User: What is the target?

Reply: An HPt (histidine phosphotransfer) domain-containing protein. The nanobody's site is mostly helical, with hydrophobic Leu46, Ile55, Phe59 and Met99 bordered by Gln49, Asp51, Asp62 and Lys65. All structures and outcomes here are computed, not measured.

User: The target sequence is MFSSGSSEVNEDSDPSHPGSVDDSTGLPVVPLAEHPILDLAEFQLLEDQVDNPLIARTFAGDFAKLWVKRYEILATAVERGDVAAALNAVLSLRTSSIMVGGVRLAVLAAQLEERIRKSELREARPLLKEVAECGHLTVQELKDSYVLRND

The starting nanobody is QVQLVESGGGLVQAGGSLRLSCAASGSIMYNGVMGWYRQAPGKERELVAAISISGVGYYADSVKGRFTISRDNAKNTVYLQMNSLKPEDTAVYYCNFVYLGLGGGKIRAEKYWGKGTPVTVSS

Numbering is sequential along each chain, and substitutions are always the nanobody's. Does Gly55Ser + Gly101Phe lose affinity? The glycines graze target Lys65 and Met99, respectively.

Reply: No, it gains predicted affinity and becomes the parent. Both replacements remain peripheral, so contacts explain little; replacing glycines may stiffen the loops.

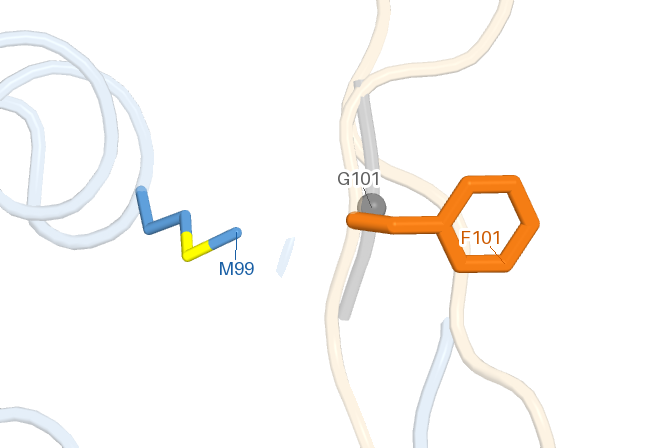
Gly101Phe beside target Met99, with the old side chain gray, the new orange and target residues blue. Dashes in these pictures mark polar contacts in a single prediction; only those that persist from model to model count as bonds in the text.

User: How should Ile53Leu + Leu100Val + Ala109Leu rank? Ile53 grazes target Asp62; in CDR3, Leu100 contacts Leu46, Phe59 and Met99, and Ala109 meets Gln49.

Reply: Below the parent in predicted binding. Leu53 and Leu109 add contacts, but shorter Val100 loses target Leu46, possibly underfilling the hydrophobic patch.

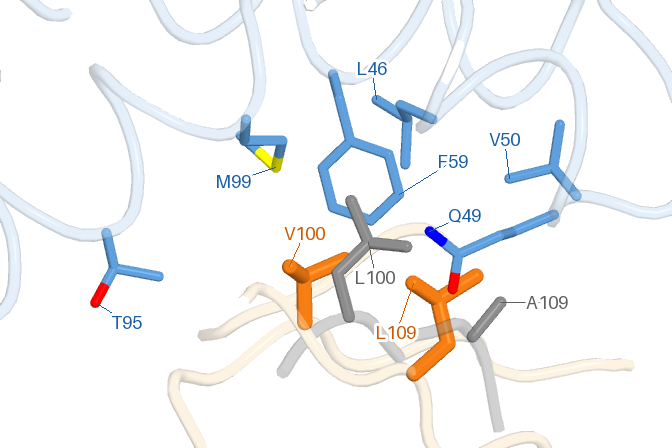
Leu100Val + Ala109Leu near target Leu46, Gln49 and Phe59.

User: Does Tyr58Thr + Leu100Asp strengthen, weaken or preserve binding? CDR2's Tyr58 lies against target Arg57 and Thr58, and Leu100 on that patch.

Reply: It weakens it greatly, by this estimate, and the pose shifts. Nanobody Thr58 hydrogen-bonds to target Thr58, but Asp100 disengages, probably because burying a charge there is costly.

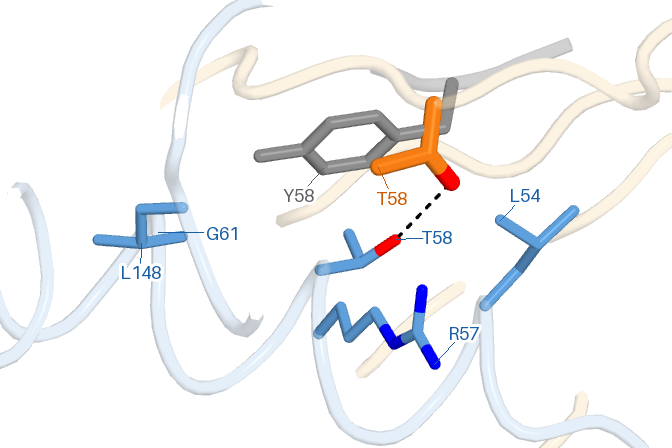
Tyr58Thr near target Arg57 and Thr58.

User: Which way does Asn31Phe + Ile53Ser + Tyr58Asp shift affinity? CDR1's Asn31 has no stable partner, Ile53 skims target Asp62, and Tyr58 meets Arg57 and Thr58.

Reply: Neither way; predicted affinity is about unchanged, and the parent stays. Asp58 touches target Leu54 and forms a salt bridge with Arg57, perhaps offsetting the lost ring.

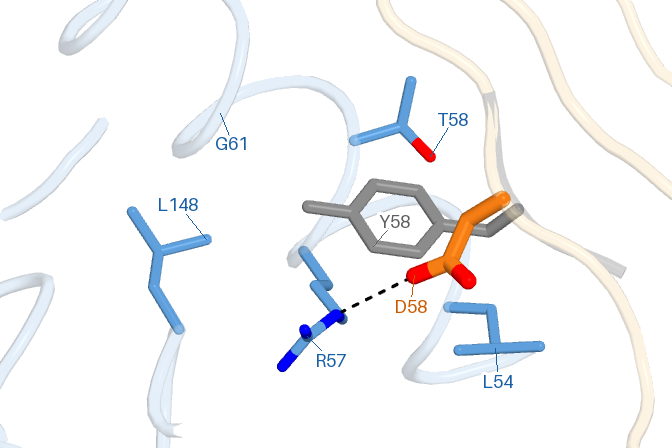
Tyr58Asp near target Leu54 and Arg57.

User: Is Gly32Ile + Val56Leu likely stickier? Gly32 brushes target Phe59; Val56 rests on Gly61 and Lys65.

Reply: No, likely less sticky. Both keep the same partners, so contacts leave the drop unexplained.

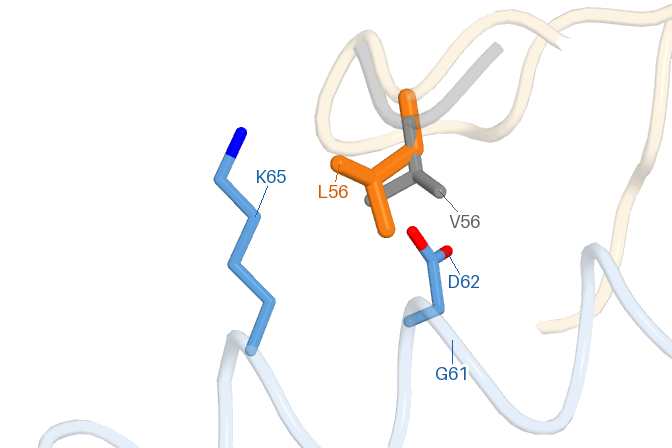
Val56Leu near target Gly61 and Lys65.

User: Does Met29Ser + Ser55Gly + Tyr58Asp + Lys111Ser lose affinity? Met29 is unengaged, Ser55 grazes target Lys65, Tyr58 meets Arg57 and Thr58, and Lys111 bonds to Asp51 and Gln49's backbone.

Reply: Yes, the predicted loss is large. Asp58 again pairs with target Arg57, but Ser111 holds nothing. Losing lysine's salt bridge and hydrogen bond plausibly hurts, as may restoring Gly55.

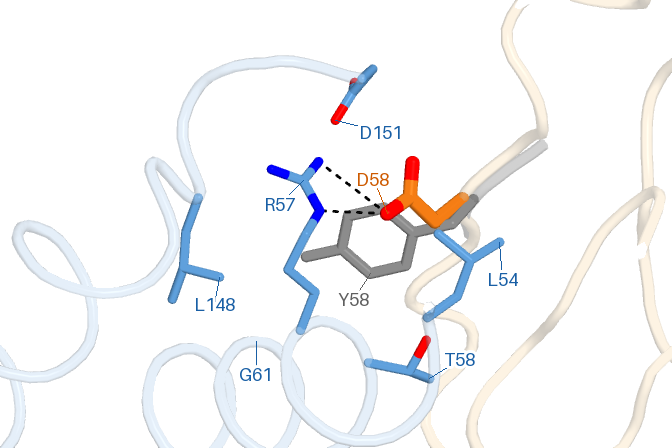
Tyr58Asp beside target Leu54 and Arg57.

User: How should Ser54Leu + Val56Arg + Arg108Lys rank? Ser54 hydrogen-bonds to target Asp62 and Lys65, Val56 touches Gly61 and Lys65, and Arg108 skims Gln49.

Reply: Far below the parent, as modelled. Leu54 keeps packing but loses the hydrogen bonds. Arg56 pairs with target Asp151 yet approaches Lys65, suggesting charge repulsion.

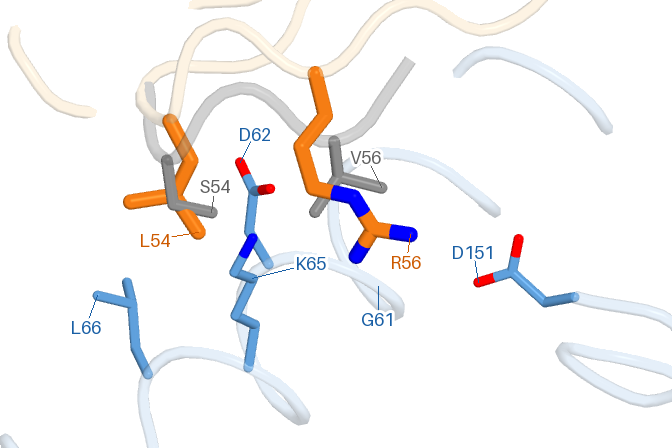
Ser54Leu + Val56Arg near target Asp62, Lys65 and Asp151.

User: Your estimate for Ser52Thr + Tyr58Met + Tyr59Gln + Phe101Leu? Ser52 hydrogen-bonds to target Asp62, Tyr58 meets Arg57 and Thr58, and Tyr59 and Phe101 graze Leu54 and Met99.

Reply: Much weaker predicted binding. Thr52 keeps its bond and Met58 adds target Leu54, but Ser54's backbone releases Asp62. Threonine's extra methyl may disturb CDR2, though nothing isolates it.

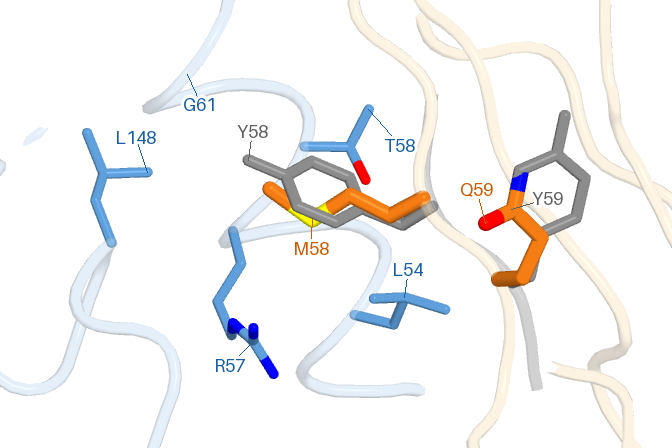
Tyr58Met + Tyr59Gln near target Leu54, Arg57 and Thr58.

User: Which way does Asn31Phe + Leu100Phe + Gly105His + Ile107Pro shift affinity? Asn31 is unengaged, Leu100 occupies the hydrophobic patch, Gly105 brushes target Thr25, and Ile107 contacts Leu46 and Met99.

Reply: Upward; affinity likely rises, making this the parent. Phe100 additionally reaches target Val50 and Ile55. His105 lies along target Ser24 to Gly26 and hydrogen-bonds to Asp23's backbone, while Pro107 covers Leu45 and Leu46. Fuller packing and the loop contact may both contribute.

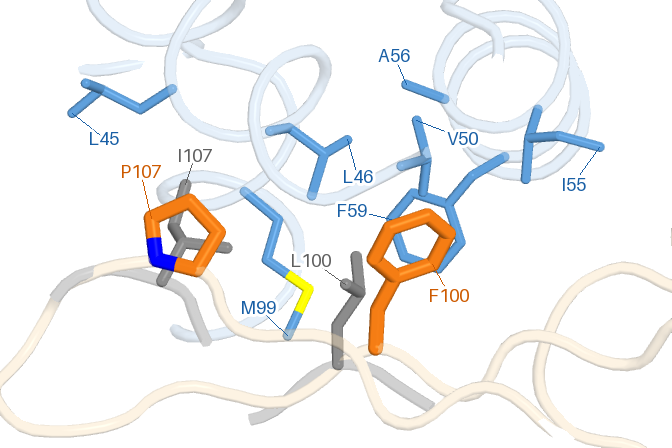
Leu100Phe + Ile107Pro among target Leu45, Leu46, Val50, Ile55 and Phe59.

User: Is Ile53Val + Ser54Leu likely stickier? Ile53 skims target Asp62; Ser54 bonds to Asp62 and Lys65.

Reply: No, likely unchanged, so the parent stays. Both backbones hydrogen-bond to target Asp62, and leucine's packing on Lys65 and Leu66 may compensate for the missing hydroxyl.

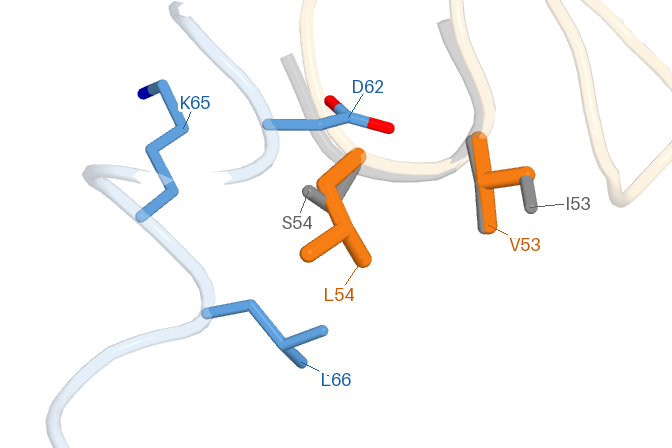
Ile53Val + Ser54Leu near target Asp62, Lys65 and Leu66.

User: Does Ser54Leu + Tyr58Met lose affinity? Ser54 has those same bonds, and Tyr58 meets target Arg57 and Thr58.

Reply: No, predicted affinity is preserved, with no change of parent. Leu54 retains the backbone bonds and Met58 the packing. Their tolerance here suggests that companion substitutions drove their earlier losses, although the parent differed.

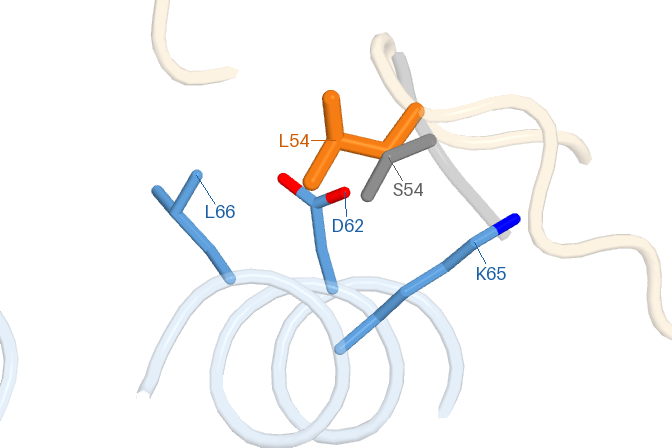
Ser54Leu beside target Asp62, Lys65 and Leu66.

User: How should His105Leu + Lys106His + Pro107Gln + Arg108Thr rank? His105 bonds to target Asp23, Lys106 touches Leu45, Pro107 covers Leu45 and Leu46, and Arg108 skims Gln49.

Reply: Below the parent, as modelled. Gln107 hydrogen-bonds to target Glu42 and Ile98, but Leu105 cannot replace histidine's bond, and positions 106 and 107 leave target Leu45. These losses may outweigh the gains.

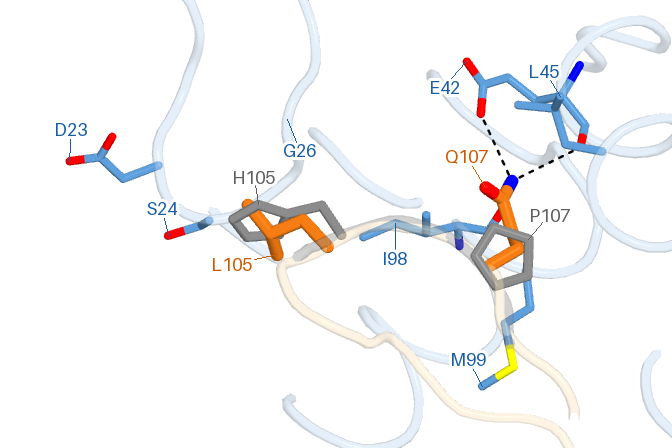
His105Leu + Pro107Gln near target Asp23, Glu42 and Leu45.

User: Your estimate for Ile51Leu + Phe100Leu + Ala109Tyr? Ile51 grazes target Thr58, Phe100 fills the patch, and Ala109 meets Gln49.

Reply: Binding weakens greatly, by this estimate, and the pose moves. Leu100 retains only target Phe59 and Met99. Tyr109 bonds to Gln49's backbone, but its bulk may displace the loop.

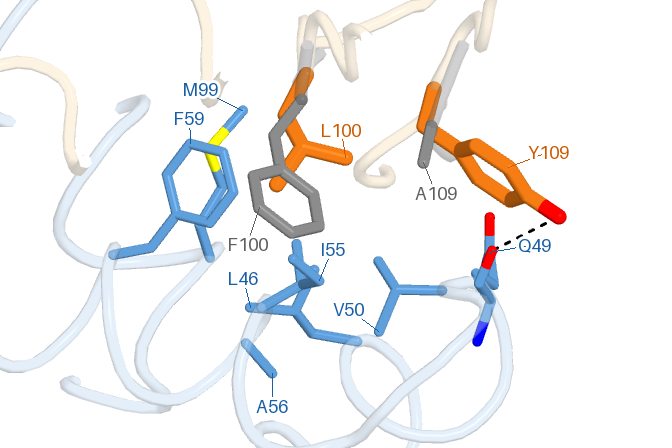
Phe100Leu + Ala109Tyr near target Leu46, Gln49, Phe59 and Met99.

User: Which way does Ser54Asn + Val98Leu + Pro107His + Arg108His shift affinity? Ser54 bonds to target Asp62 and Lys65, Val98 touches Ile55, Pro107 covers Leu45 and Leu46, and Arg108 skims Gln49.

Reply: Downward; affinity likely drops sharply. No reliable binding arrangement emerges, so contacts cannot identify a cause.

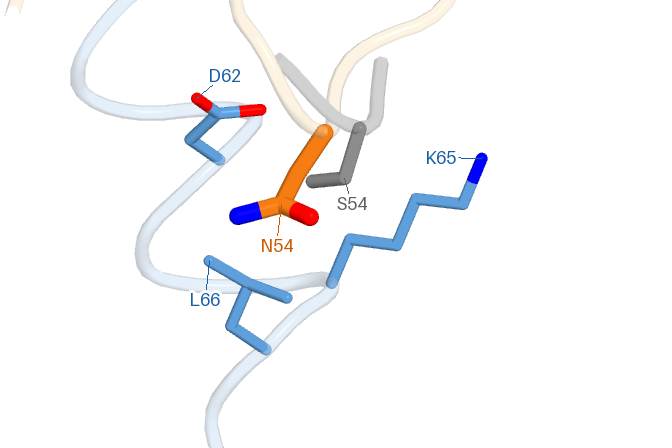
Ser54Asn overlaid on the parent's pose near target Asp62, Lys65 and Leu66.

User: Is Leu102Gln + Pro107Asn + Ala109Asn + Lys111His likely stickier? In order, the originals contact target Thr95, Ile98 and Met99; Leu45 and Leu46; Gln49; and Asp51.

Reply: No, likely far less sticky, and its placement is uncertain. Making nonpolar contacts polar while removing lysine's charge plausibly undermines CDR3.

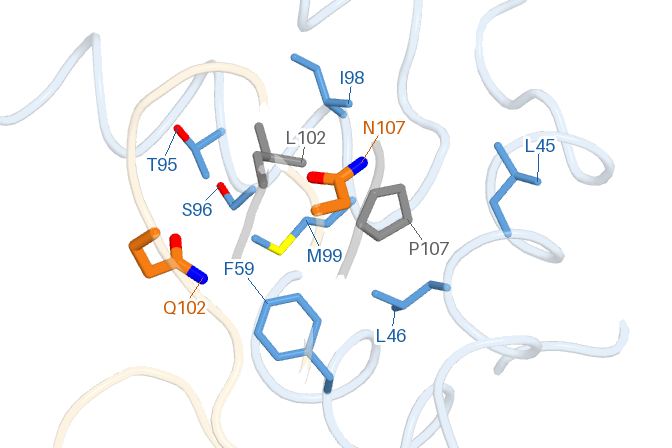
Leu102Gln + Pro107Asn overlaid on the parent's pose near target Leu45, Leu46, Ile98 and Met99.

User: Does Met29Ser + Tyr58Asn + Glu110Lys lose affinity? Only Tyr58 has steady partners, target Arg57 and Thr58.

Reply: No, it gains predicted affinity and becomes the parent. Asn58 touches target Leu54 and hydrogen-bonds to Thr58, which nanobody Ala50 now contacts. That fit may help, though the unengaged Ser29 and Lys110 could act indirectly.

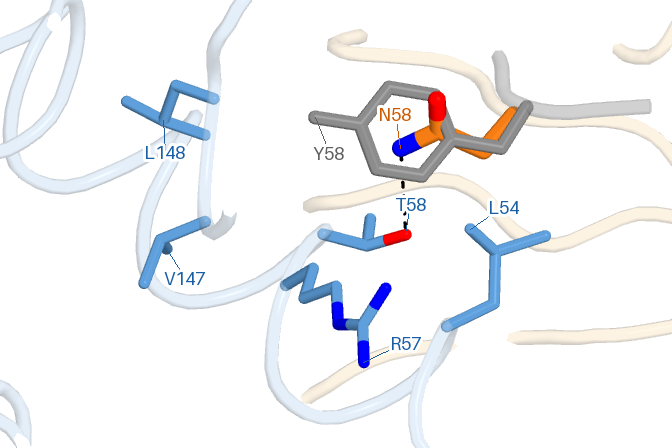
Tyr58Asn near target Leu54 and Thr58.

User: How should Ser52Lys + Ser54Lys + Tyr59Thr rank? Both serines hydrogen-bond to target Asp62, and Tyr59 grazes Leu54.

Reply: Below the parent in predicted binding. Lys52 forms a salt bridge with target Asp62, but Lys54 disengages, perhaps repelled by target Lys65.

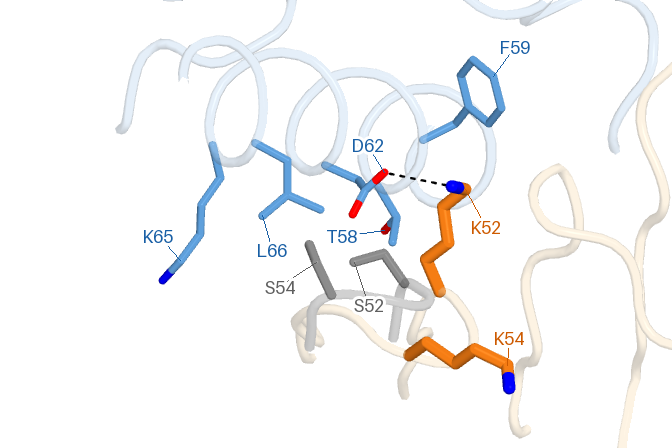
Ser52Lys + Ser54Lys near target Asp62 and Lys65.

User: Which design is best overall?

Reply: The current parent, predicted to bind far better than the start, with a confidently modelled interface. It carries Gly55Ser + Gly101Phe, then Asn31Phe + Leu100Phe + Gly105His + Ile107Pro, then Met29Ser + Tyr58Asn + Glu110Lys. Its Phe31, initially unengaged, now contacts target Phe59, Ser92, Thr95 and Ser96.

Its sequence is QVQLVESGGGLVQAGGSLRLSCAASGSISYFGVMGWYRQAPGKERELVAAISISSVGNYADSVKGRFTISRDNAKNTVYLQMNSLKPEDTAVYYCNFVYFFLGGHKPRAKKYWGKGTPVTVSS

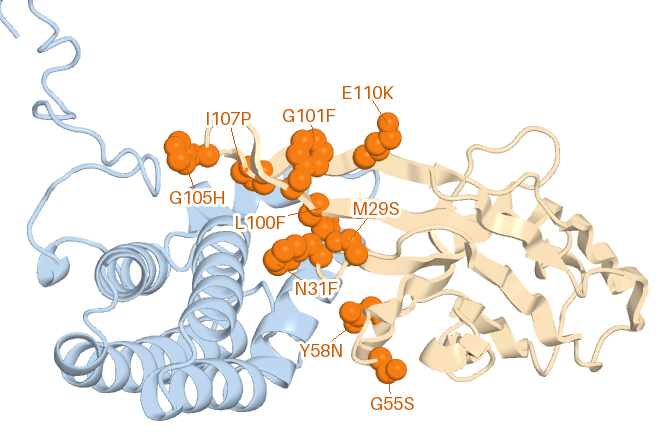
The final complex, target pale blue and nanobody pale orange, with side chains differing from the start as orange spheres.

User: What does this target want from a binder?

Reply: The predictions favor a large hydrophobic residue, here phenylalanine, at nanobody position 100, against target Leu46, Val50, Ile55, Phe59 and Met99, with nonpolar Val33, Leu47, Val98, Leu102 and Pro107 extending the contact. Around this, they favor His105 at target Asp23, Lys111 at Asp51, Ser52 at Asp62, and a small residue at 109. Position 54 accepts serine or leucine, and 58 accepts several side chains, with asparagine in the best design.

They disfavor shrinking or charging position 100, making CDR3's nonpolar contacts polar, removing Lys111, and placing positive charges near target Lys65. Because substitutions came in groups, each individual preference is an inference.